# Tuning a minibinder against a biotin carrier protein

Our starting design is an 85-residue helical minibinder that rests its first and fourth helices against the strands and loops of its target, the biotin carboxyl carrier protein of acetyl-CoA carboxylase from a PVC group bacterium.

Target sequence: MKKNDLSVFEIEKDGFRLKLQKDPATQSAAATSPAGSSPSQTETTISETAPSTPQSVESLLLREIVSPMVGTFYRSGSPDGPPFVDVGKTVTEDTVVCIIEAMKVMNEIKAETGGVIAEVVAENGKPVQFGQVLFRVR

Starting binder: GFYLYDVEQAIRAVEFFMKRYGYESYIIERNLSRLRELLAMYSDSSKDEFKDSLRNIRRELRKSKIKPAEYPINYLENLIKLMQQ

The predicted pose of the binder on its target:
Amino acid sequence: MKKNDLSVFEIEKDGFRLKLQKDPATQSAAATSPAGSSPSQTETTISETAPSTPQSVESLLLREIVSPMVGTFYRSGSPDGPPFVDVGKTVTEDTVVCIIEAMKVMNEIKAETGGVIAEVVAENGKPVQFGQVLFRVR
Amino acid sequence: GFYLYDVEQAIRAVEFFMKRYGYESYIIERNLSRLRELLAMYSDSSKDEFKDSLRNIRRELRKSKIKPAEYPINYLENLIKLMQQ
Repeated sequence: MKKNDLSVFEIEKDGFRLKLQKDPATQSAAATSPAGSSPSQTETTISETAPSTPQSVESLLLREIVSPMVGTFYRSGSPDGPPFVDVGKTVTEDTVVCIIEAMKVMNEIKAETGGVIAEVVAENGKPVQFGQVLFRVR
Repeated sequence: GFYLYDVEQAIRAVEFFMKRYGYESYIIERNLSRLRELLAMYSDSSKDEFKDSLRNIRRELRKSKIKPAEYPINYLENLIKLMQQ
């Protein structure tokens, strides 16, 4: 049977799976193989539907500040400066929450929503993609 | 060259903006298609054609008056500058 490997490798469903991982999780619908779940996720995330994630439920109810561009995420405007925001900080729509550096240009990213920062999701100094969650706001 | 990756990212930035904020423009879609054609048929002489399409998209994004349009606009501006050096 030669389908062992070949039929498995299809595809880069990368753009497709990002929604399945985040919200629906269970719809068995078109998810032929939620390849996004094949990674080291065998461990626990799957059983998360069970009991253990009160924070995950709260996170699903929070608003998200997402990256509008690809680049490198920074929490402050300078290496020595304090972060723009941290958990517990109140923000408004025009509050700068981070920098995304692209093509050597620093872009100040605004919250676009009001509320209190509940979680800093992205990691300082790491690359981020379009639509990647940077912060959650309650 | 190296600006080809940046053009691909610019296309993604514009598409992300249009989808997220519901902005539609036939002019932008036509120029995005032209950029994809130019990427597929790479040639060093295409640089001016890339810049022309990027400028057309930037002009249309400025017409949107949507604050987050500044992000793809800034990306396009920086890319155009990179292609002029």

On helix 1, the binder's Arg12, Ala13 and Phe16 gather around the target's Phe130, while its Tyr21 hydrogen-bonds to the target's Glu112. On helix 4, the binder's Tyr71 lies against the target's Pro68, Met69 and Ile109, and its Tyr75, Asn78 and Leu79 meet the target's Met103.

Every structure and every effect of a mutation here is predicted by computer, not measured. Each step mutates the best design so far, which we call the current lead.

## 1. N74D

Quick check on N74D: predicted gain, loss, or wash? A large loss. The binder's Asn74, on helix 4, only grazes the target's Asn107, yet with aspartate there the complex cannot be modelled with confidence. A negative charge may be unwelcome here, though so faint a contact explains little.

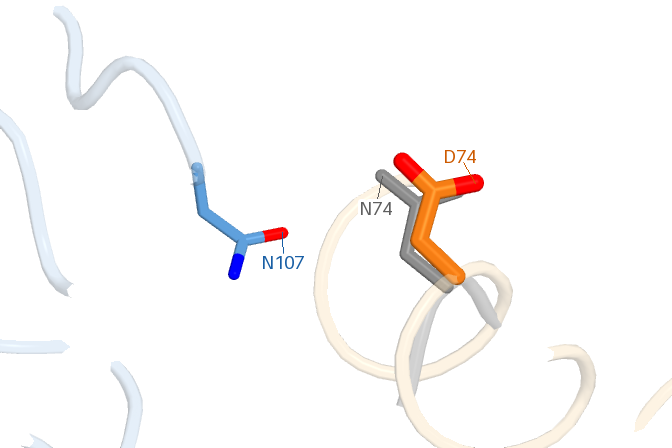
N74D beside the target's Asn107, with the old side chain in gray, the new one in orange and target residues in blue. Dashes in these pictures mark polar contacts in a single prediction; the text goes by what most predictions agree on, which may be fewer bonds.

## 2. R12L, F16Y, R20D and L79D

Are R12L, F16Y, R20D and L79D together predicted to strengthen or weaken binding? To weaken it greatly, with no reliable pose remaining. In the lead, the binder's Arg12 and Phe16 share the target's Phe130, its Arg20 skims the target's Val66 and Glu112, and its Leu79 rests on the target's Met103. The blame cannot be divided from this variant alone.

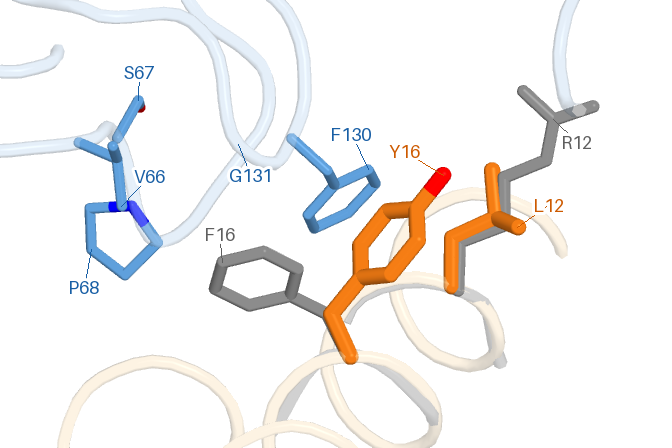
F16Y and R12L near the target's Pro68, Phe130 and Gly131.

## 3. F16Y

Is F16Y on its own a neutral change? No, it is predicted to be detrimental, and the pose is uncertain. The binder's Phe16 normally nestles against the target's Pro68, Phe130 and Gly131. Tyrosine keeps the ring but adds a hydroxyl, which probably suits this nonpolar patch poorly.

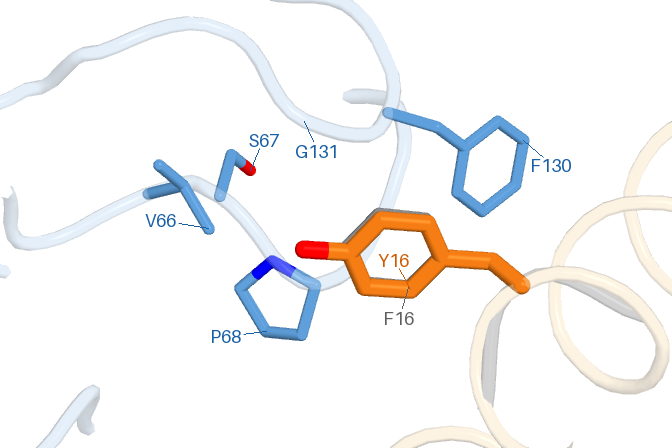
F16Y with the target's Pro68, Phe130 and Gly131.

## 4. R12K, E70I, N74D and L79Q

Do R12K, E70I, N74D and L79Q add up to a gain, a loss, or a wash? A heavy predicted loss, without a dependable pose. The original side chains pack against the target's Phe130 and Met103 and brush its Lys110 and Asn107. N74D was costly alone, so we learn little about its companions.

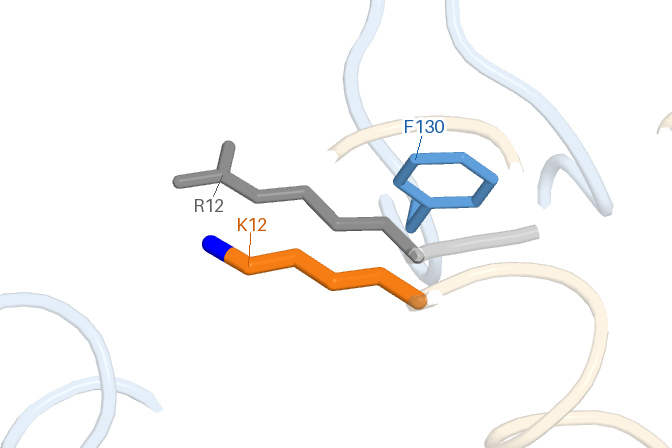
R12K next to the target's Phe130.

## 5. Y71F

Should Y71F strengthen or weaken binding? It is predicted to weaken it sharply, leaving the binder's placement in doubt. Besides packing, the binder's Tyr71 hydrogen-bonds to the target's backbone at Glu108 and Lys110. Phenylalanine lacks only the hydroxyl, which suggests that this group anchors helix 4.

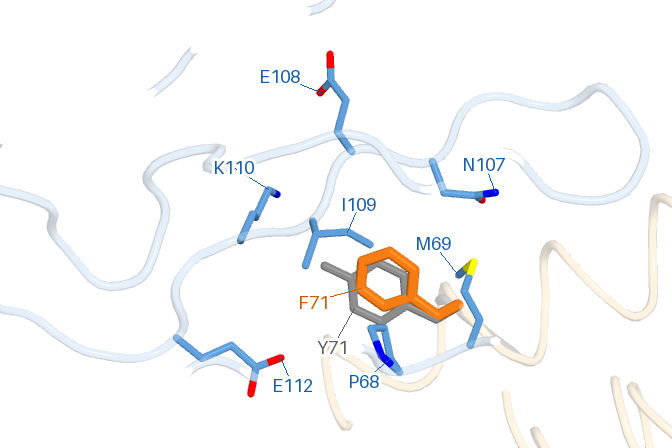
Y71F among the target's Pro68, Met69, Glu108, Ile109 and Lys110.

## 6. D6F, F16M, Y71A and N78L

Is the combination of D6F, F16M, Y71A and N78L neutral? No, it is computed to be very harmful, and no convincing pose emerges. The binder gives up the rings of Phe16 and Tyr71 while also altering Asp6 and Asn78, both near the target's Met103. Losing the tyrosine hydroxyl could be enough, but no mutation is isolated here.

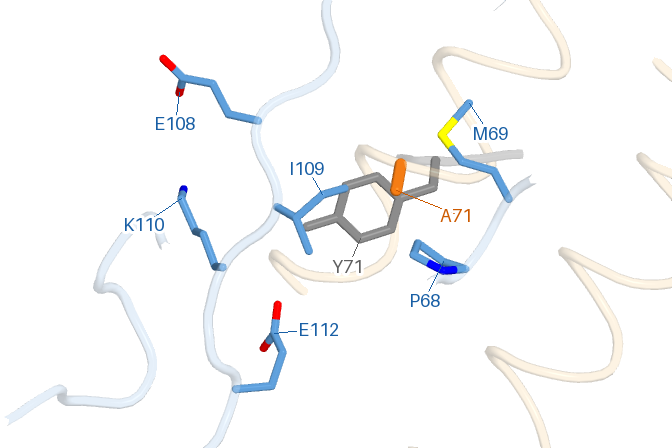
Y71A with the target's Pro68, Met69, Ile109 and Lys110.

## 7. F16E

And F16E: gain, loss, or wash? A steep predicted loss, with no trustworthy pose. Glutamate offers a charge where the binder's ring covered the target's Pro68, Phe130 and Gly131. Burying a carboxylate without a partner is expensive, which is the likely problem.

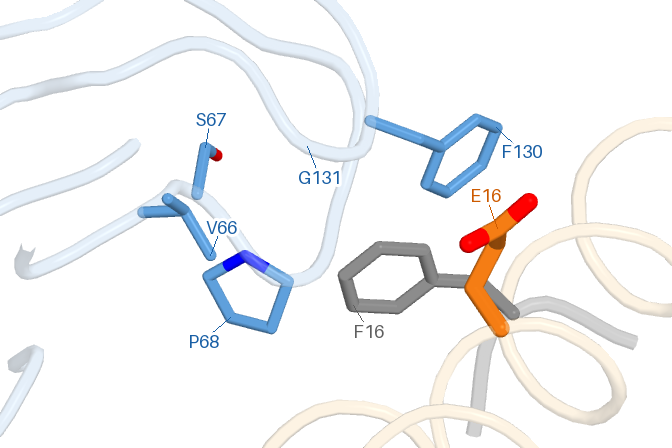
F16E facing the target's Pro68, Phe130 and Gly131.

## 8. L79R

Is L79R expected to tighten or loosen binding? To loosen it considerably, and the binder's position becomes unclear. Its Leu79 makes a greasy contact with the target's Met103, and a long, charged arginine is presumably a poor substitute.

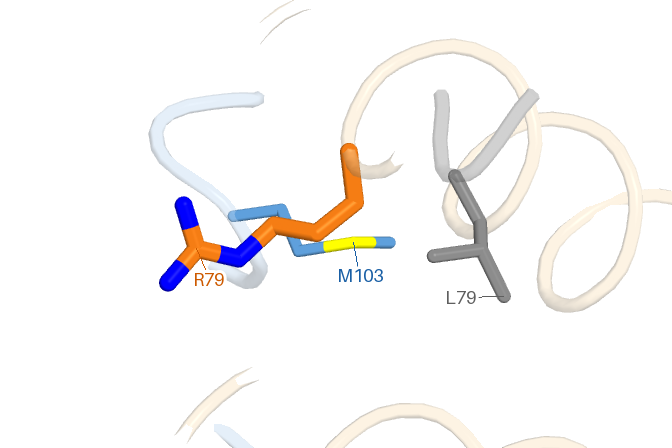
L79R beside the target's Met103.

## 9. Q9L

Is Q9L neutral as far as binding goes? No, it is predicted to be highly beneficial. The binder's Gln9, on helix 1, barely reaches the target's Val70 and Phe130, whereas leucine packs against Val70. Trading a polar amide for a hydrocarbon plausibly suits that valine.

Elsewhere, the binder's Arg20 settles on the target's Val66, its Tyr75 on the target's Met69, and its Asn74 hydrogen-bonds to the target's Asn107. The binder's Asn78 lets go of the target's Val105. This variant becomes the current lead.

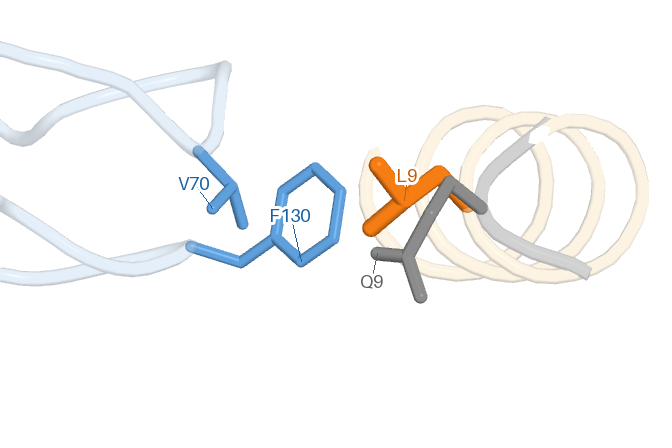
Q9L with the target's Val70 and Phe130.

## 10. E70I

Does E70I come out as a gain, a loss, or a wash? A large predicted loss, with an unresolved pose. In the new lead, the binder's Glu70 forms a salt bridge with the target's Lys110. Isoleucine cannot pair with that charge, which probably accounts for the drop.

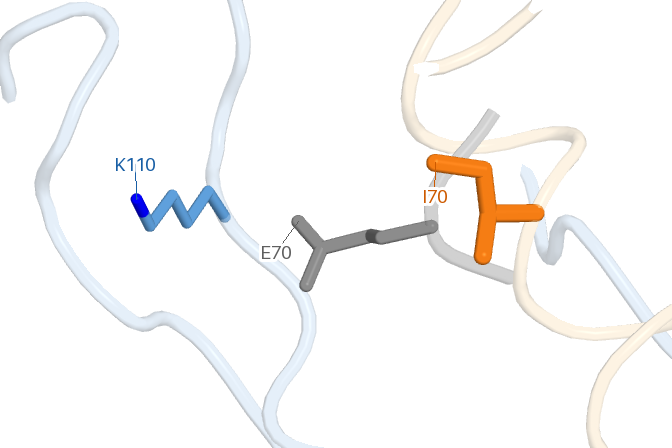
E70I beside the target's Lys110.

## 11. D6Q

Is D6Q predicted to strengthen or weaken binding? To weaken it substantially. Glutamine packs against the target's Met103 just as the binder's Asp6 did, but the pose moves. The binder's Asn78 regains the target's Val105, while its Asn74 loses the bond to the target's Asn107. Its Tyr75 loses both the target's Met69 and a hydrogen bond to the backbone of the target's Val70. The local contact alone doesn't explain the damage.

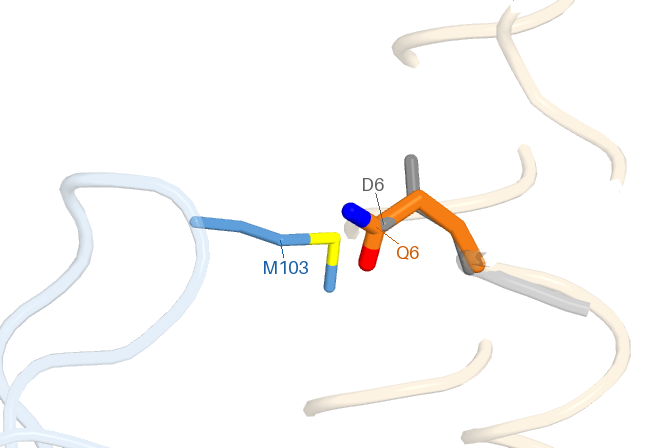
D6Q next to the target's Met103.

## 12. Y21Q

Is Y21Q a neutral change? Yes, predicted binding stays about the same. The binder's Tyr21 hydrogen-bonds to the target's Glu112, which glutamine only just touches, so that bond seems to be worth little. The lead keeps its tyrosine.

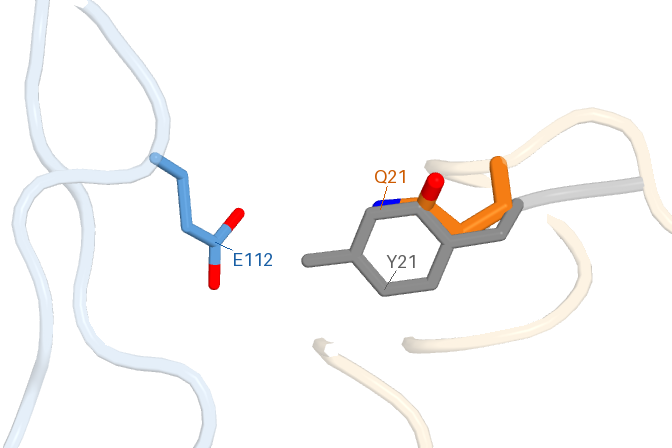
Y21Q near the target's Glu112.

## 13. F16H

What about F16H: gain, loss, or wash? A major predicted loss. Histidine still meets the target's Phe130 but no longer packs on its Pro68 or Gly131. As with tyrosine and glutamate, added polarity appears to suit this patch badly, and the smaller ring covers less of it.

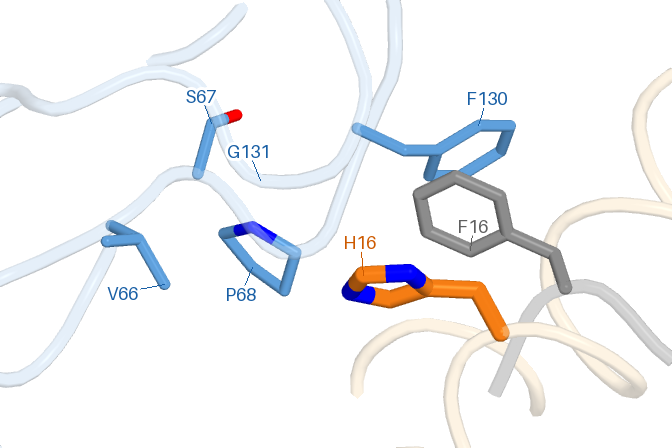
F16H with the target's Pro68, Phe130 and Gly131.

## 14. R20K, Y21H, K67S and P68S

Should R20K, Y21H, K67S and P68S strengthen or weaken binding? They are predicted to weaken it a great deal. The binder's residue 20 trades packing on the target's Val66 for a salt bridge with the target's Glu112, which the binder's His21 and Ser68 now barely reach. The binder's Lys67 salt bridge to the target's Asp94 disappears. The pose shifts, bringing the binder's Phe16 onto the target's Ser67. The new contacts evidently don't compensate, though no single culprit can be named.

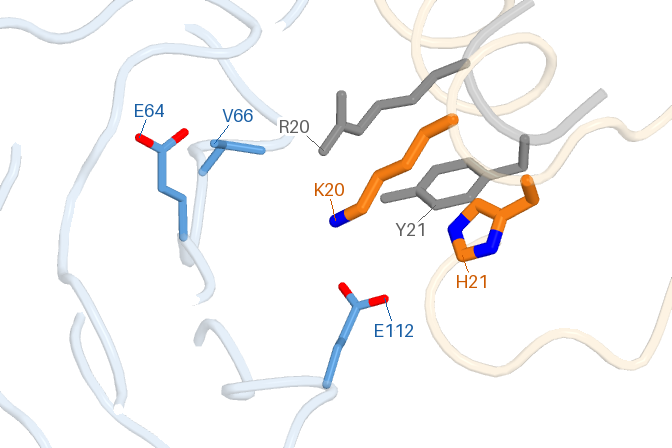
R20K and Y21H near the target's Glu64, Val66 and Glu112.

## 15. A13G

Is A13G neutral for binding? No, it is predicted to be beneficial. The binder's Ala13 packs on the target's Phe130, while glycine hardly touches it. The pose adjusts and the binder's Asn78 recovers the target's Val105. Meanwhile, the binder's Tyr71 leaves the target's Met69, and its Asn74 and Tyr75 lose their hydrogen bonds to the target's Asn107 and Val70.

Removing a methyl group may let the helices seat differently, but the contacts don't clearly explain the gain. A13G joins Q9L in the current lead.

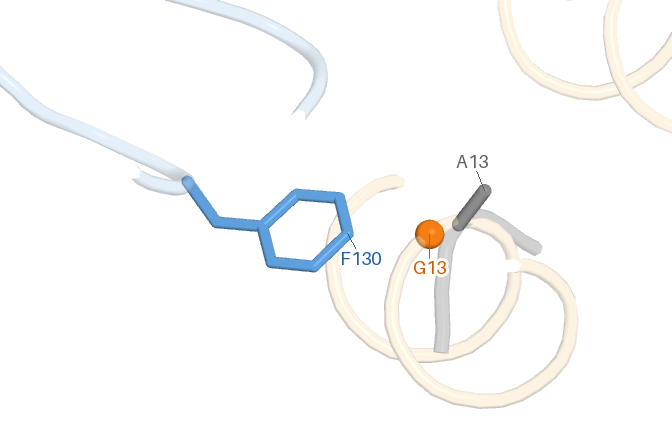
A13G beside the target's Phe130.

## 16. K19R

Quick check on K19R: gain, loss, or wash? A predicted wash. Neither lysine nor arginine at this helix 1 position makes lasting contact with the target, and the charge is unchanged. The lead stays as it is.

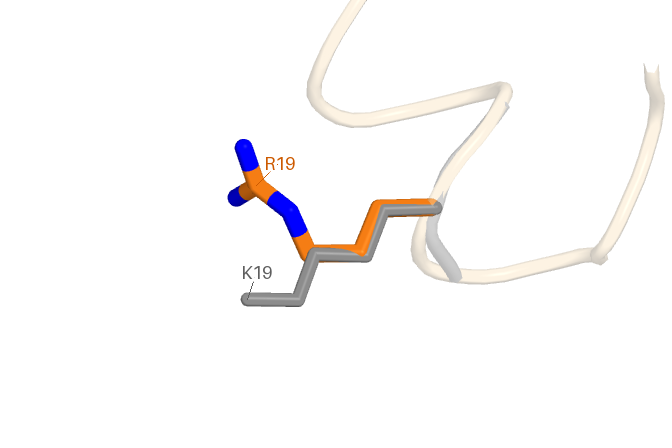
K19R, with no target residue close enough to draw.

## 17. Y71F

On the present lead, is Y71F predicted to strengthen or weaken binding? To weaken it severely, again without a reliable pose. The binder's Tyr71 now packs on the target's Pro68 and Ile109 and hydrogen-bonds to the backbone of its Lys110. The same result in a second background reinforces the case for the hydroxyl.

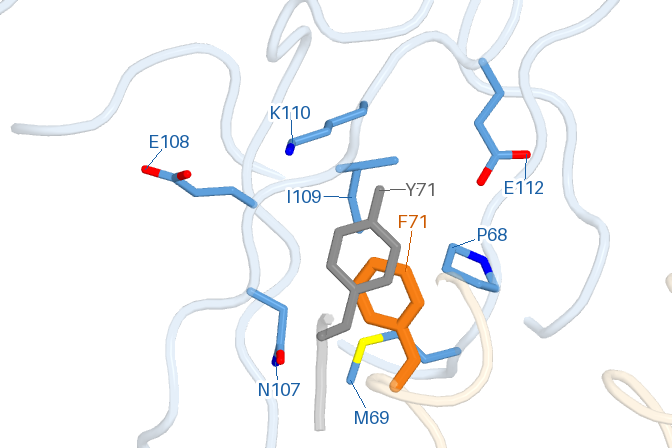
Y71F among the target's Pro68, Ile109 and Lys110.

## 18. G1P, K19R, M41N and F50M

Are G1P, K19R, M41N and F50M neutral as a group? No, they are predicted to be beneficial. None holds a steady contact with the target before or after: binder positions 1 and 41 lie in loops, 19 in helix 1 and 50 in helix 3. The pose shifts, however, and the binder's Leu4 comes to rest on the target's own Phe16. The effect looks indirect and cannot be credited to any one mutation. All four are carried forward.

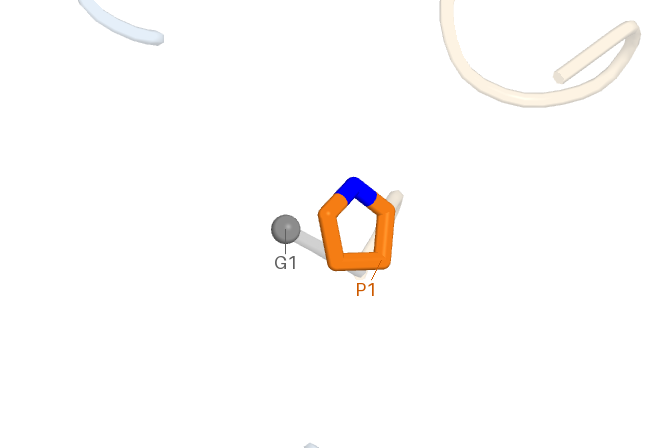
G1P, with no target residue near enough to show.

## What this target wants

The best design overall carries G1P, Q9L, A13G, K19R, M41N and F50M. It has a confidently modelled interface and is predicted to bind far better than the start.

Final binder: PFYLYDVELAIRGVEFFMRRYGYESYIIERNLSRLRELLANYSDSSKDEMKDSLRNIRRELRKSKIKPAEYPINYLENLIKLMQQ

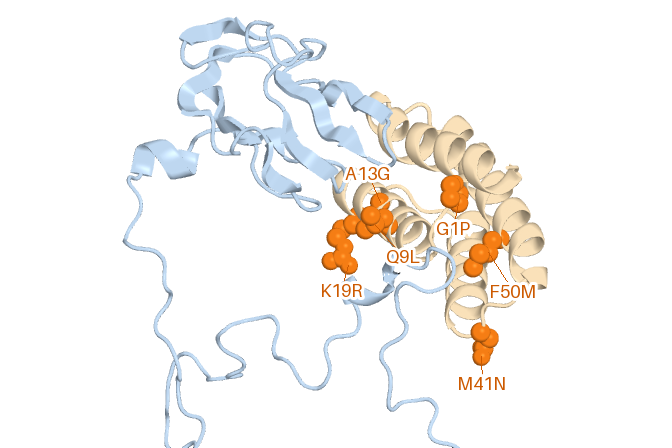
The final complex, with the target in pale blue, the binder in pale orange and side chains that differ from the start as orange spheres.

On the binder's helix 1, the predictions favor nonpolar side chains for nonpolar patches: leucine at 9 for the target's Val70, and phenylalanine at 16 for its Pro68, Phe130 and Gly131. They also prefer glycine to alanine at 13 and aspartate to glutamine at 6, for less obvious reasons. Binder positions 19 and 21 tolerate the substitutions tried alone.

On helix 4, they favor tyrosine at 71 to bond with the target's backbone, glutamate at 70 to pair with its Lys110, and leucine at 79 against its Met103. The binder's Arg12, Lys67, Pro68, Tyr75 and Asn78 also contact the target, but none is tested individually.

The changes to avoid, by these predictions, are polarity at binder position 16, aspartate at 74, arginine at 79, and the loss of either Glu70's charge or Tyr71's hydroxyl.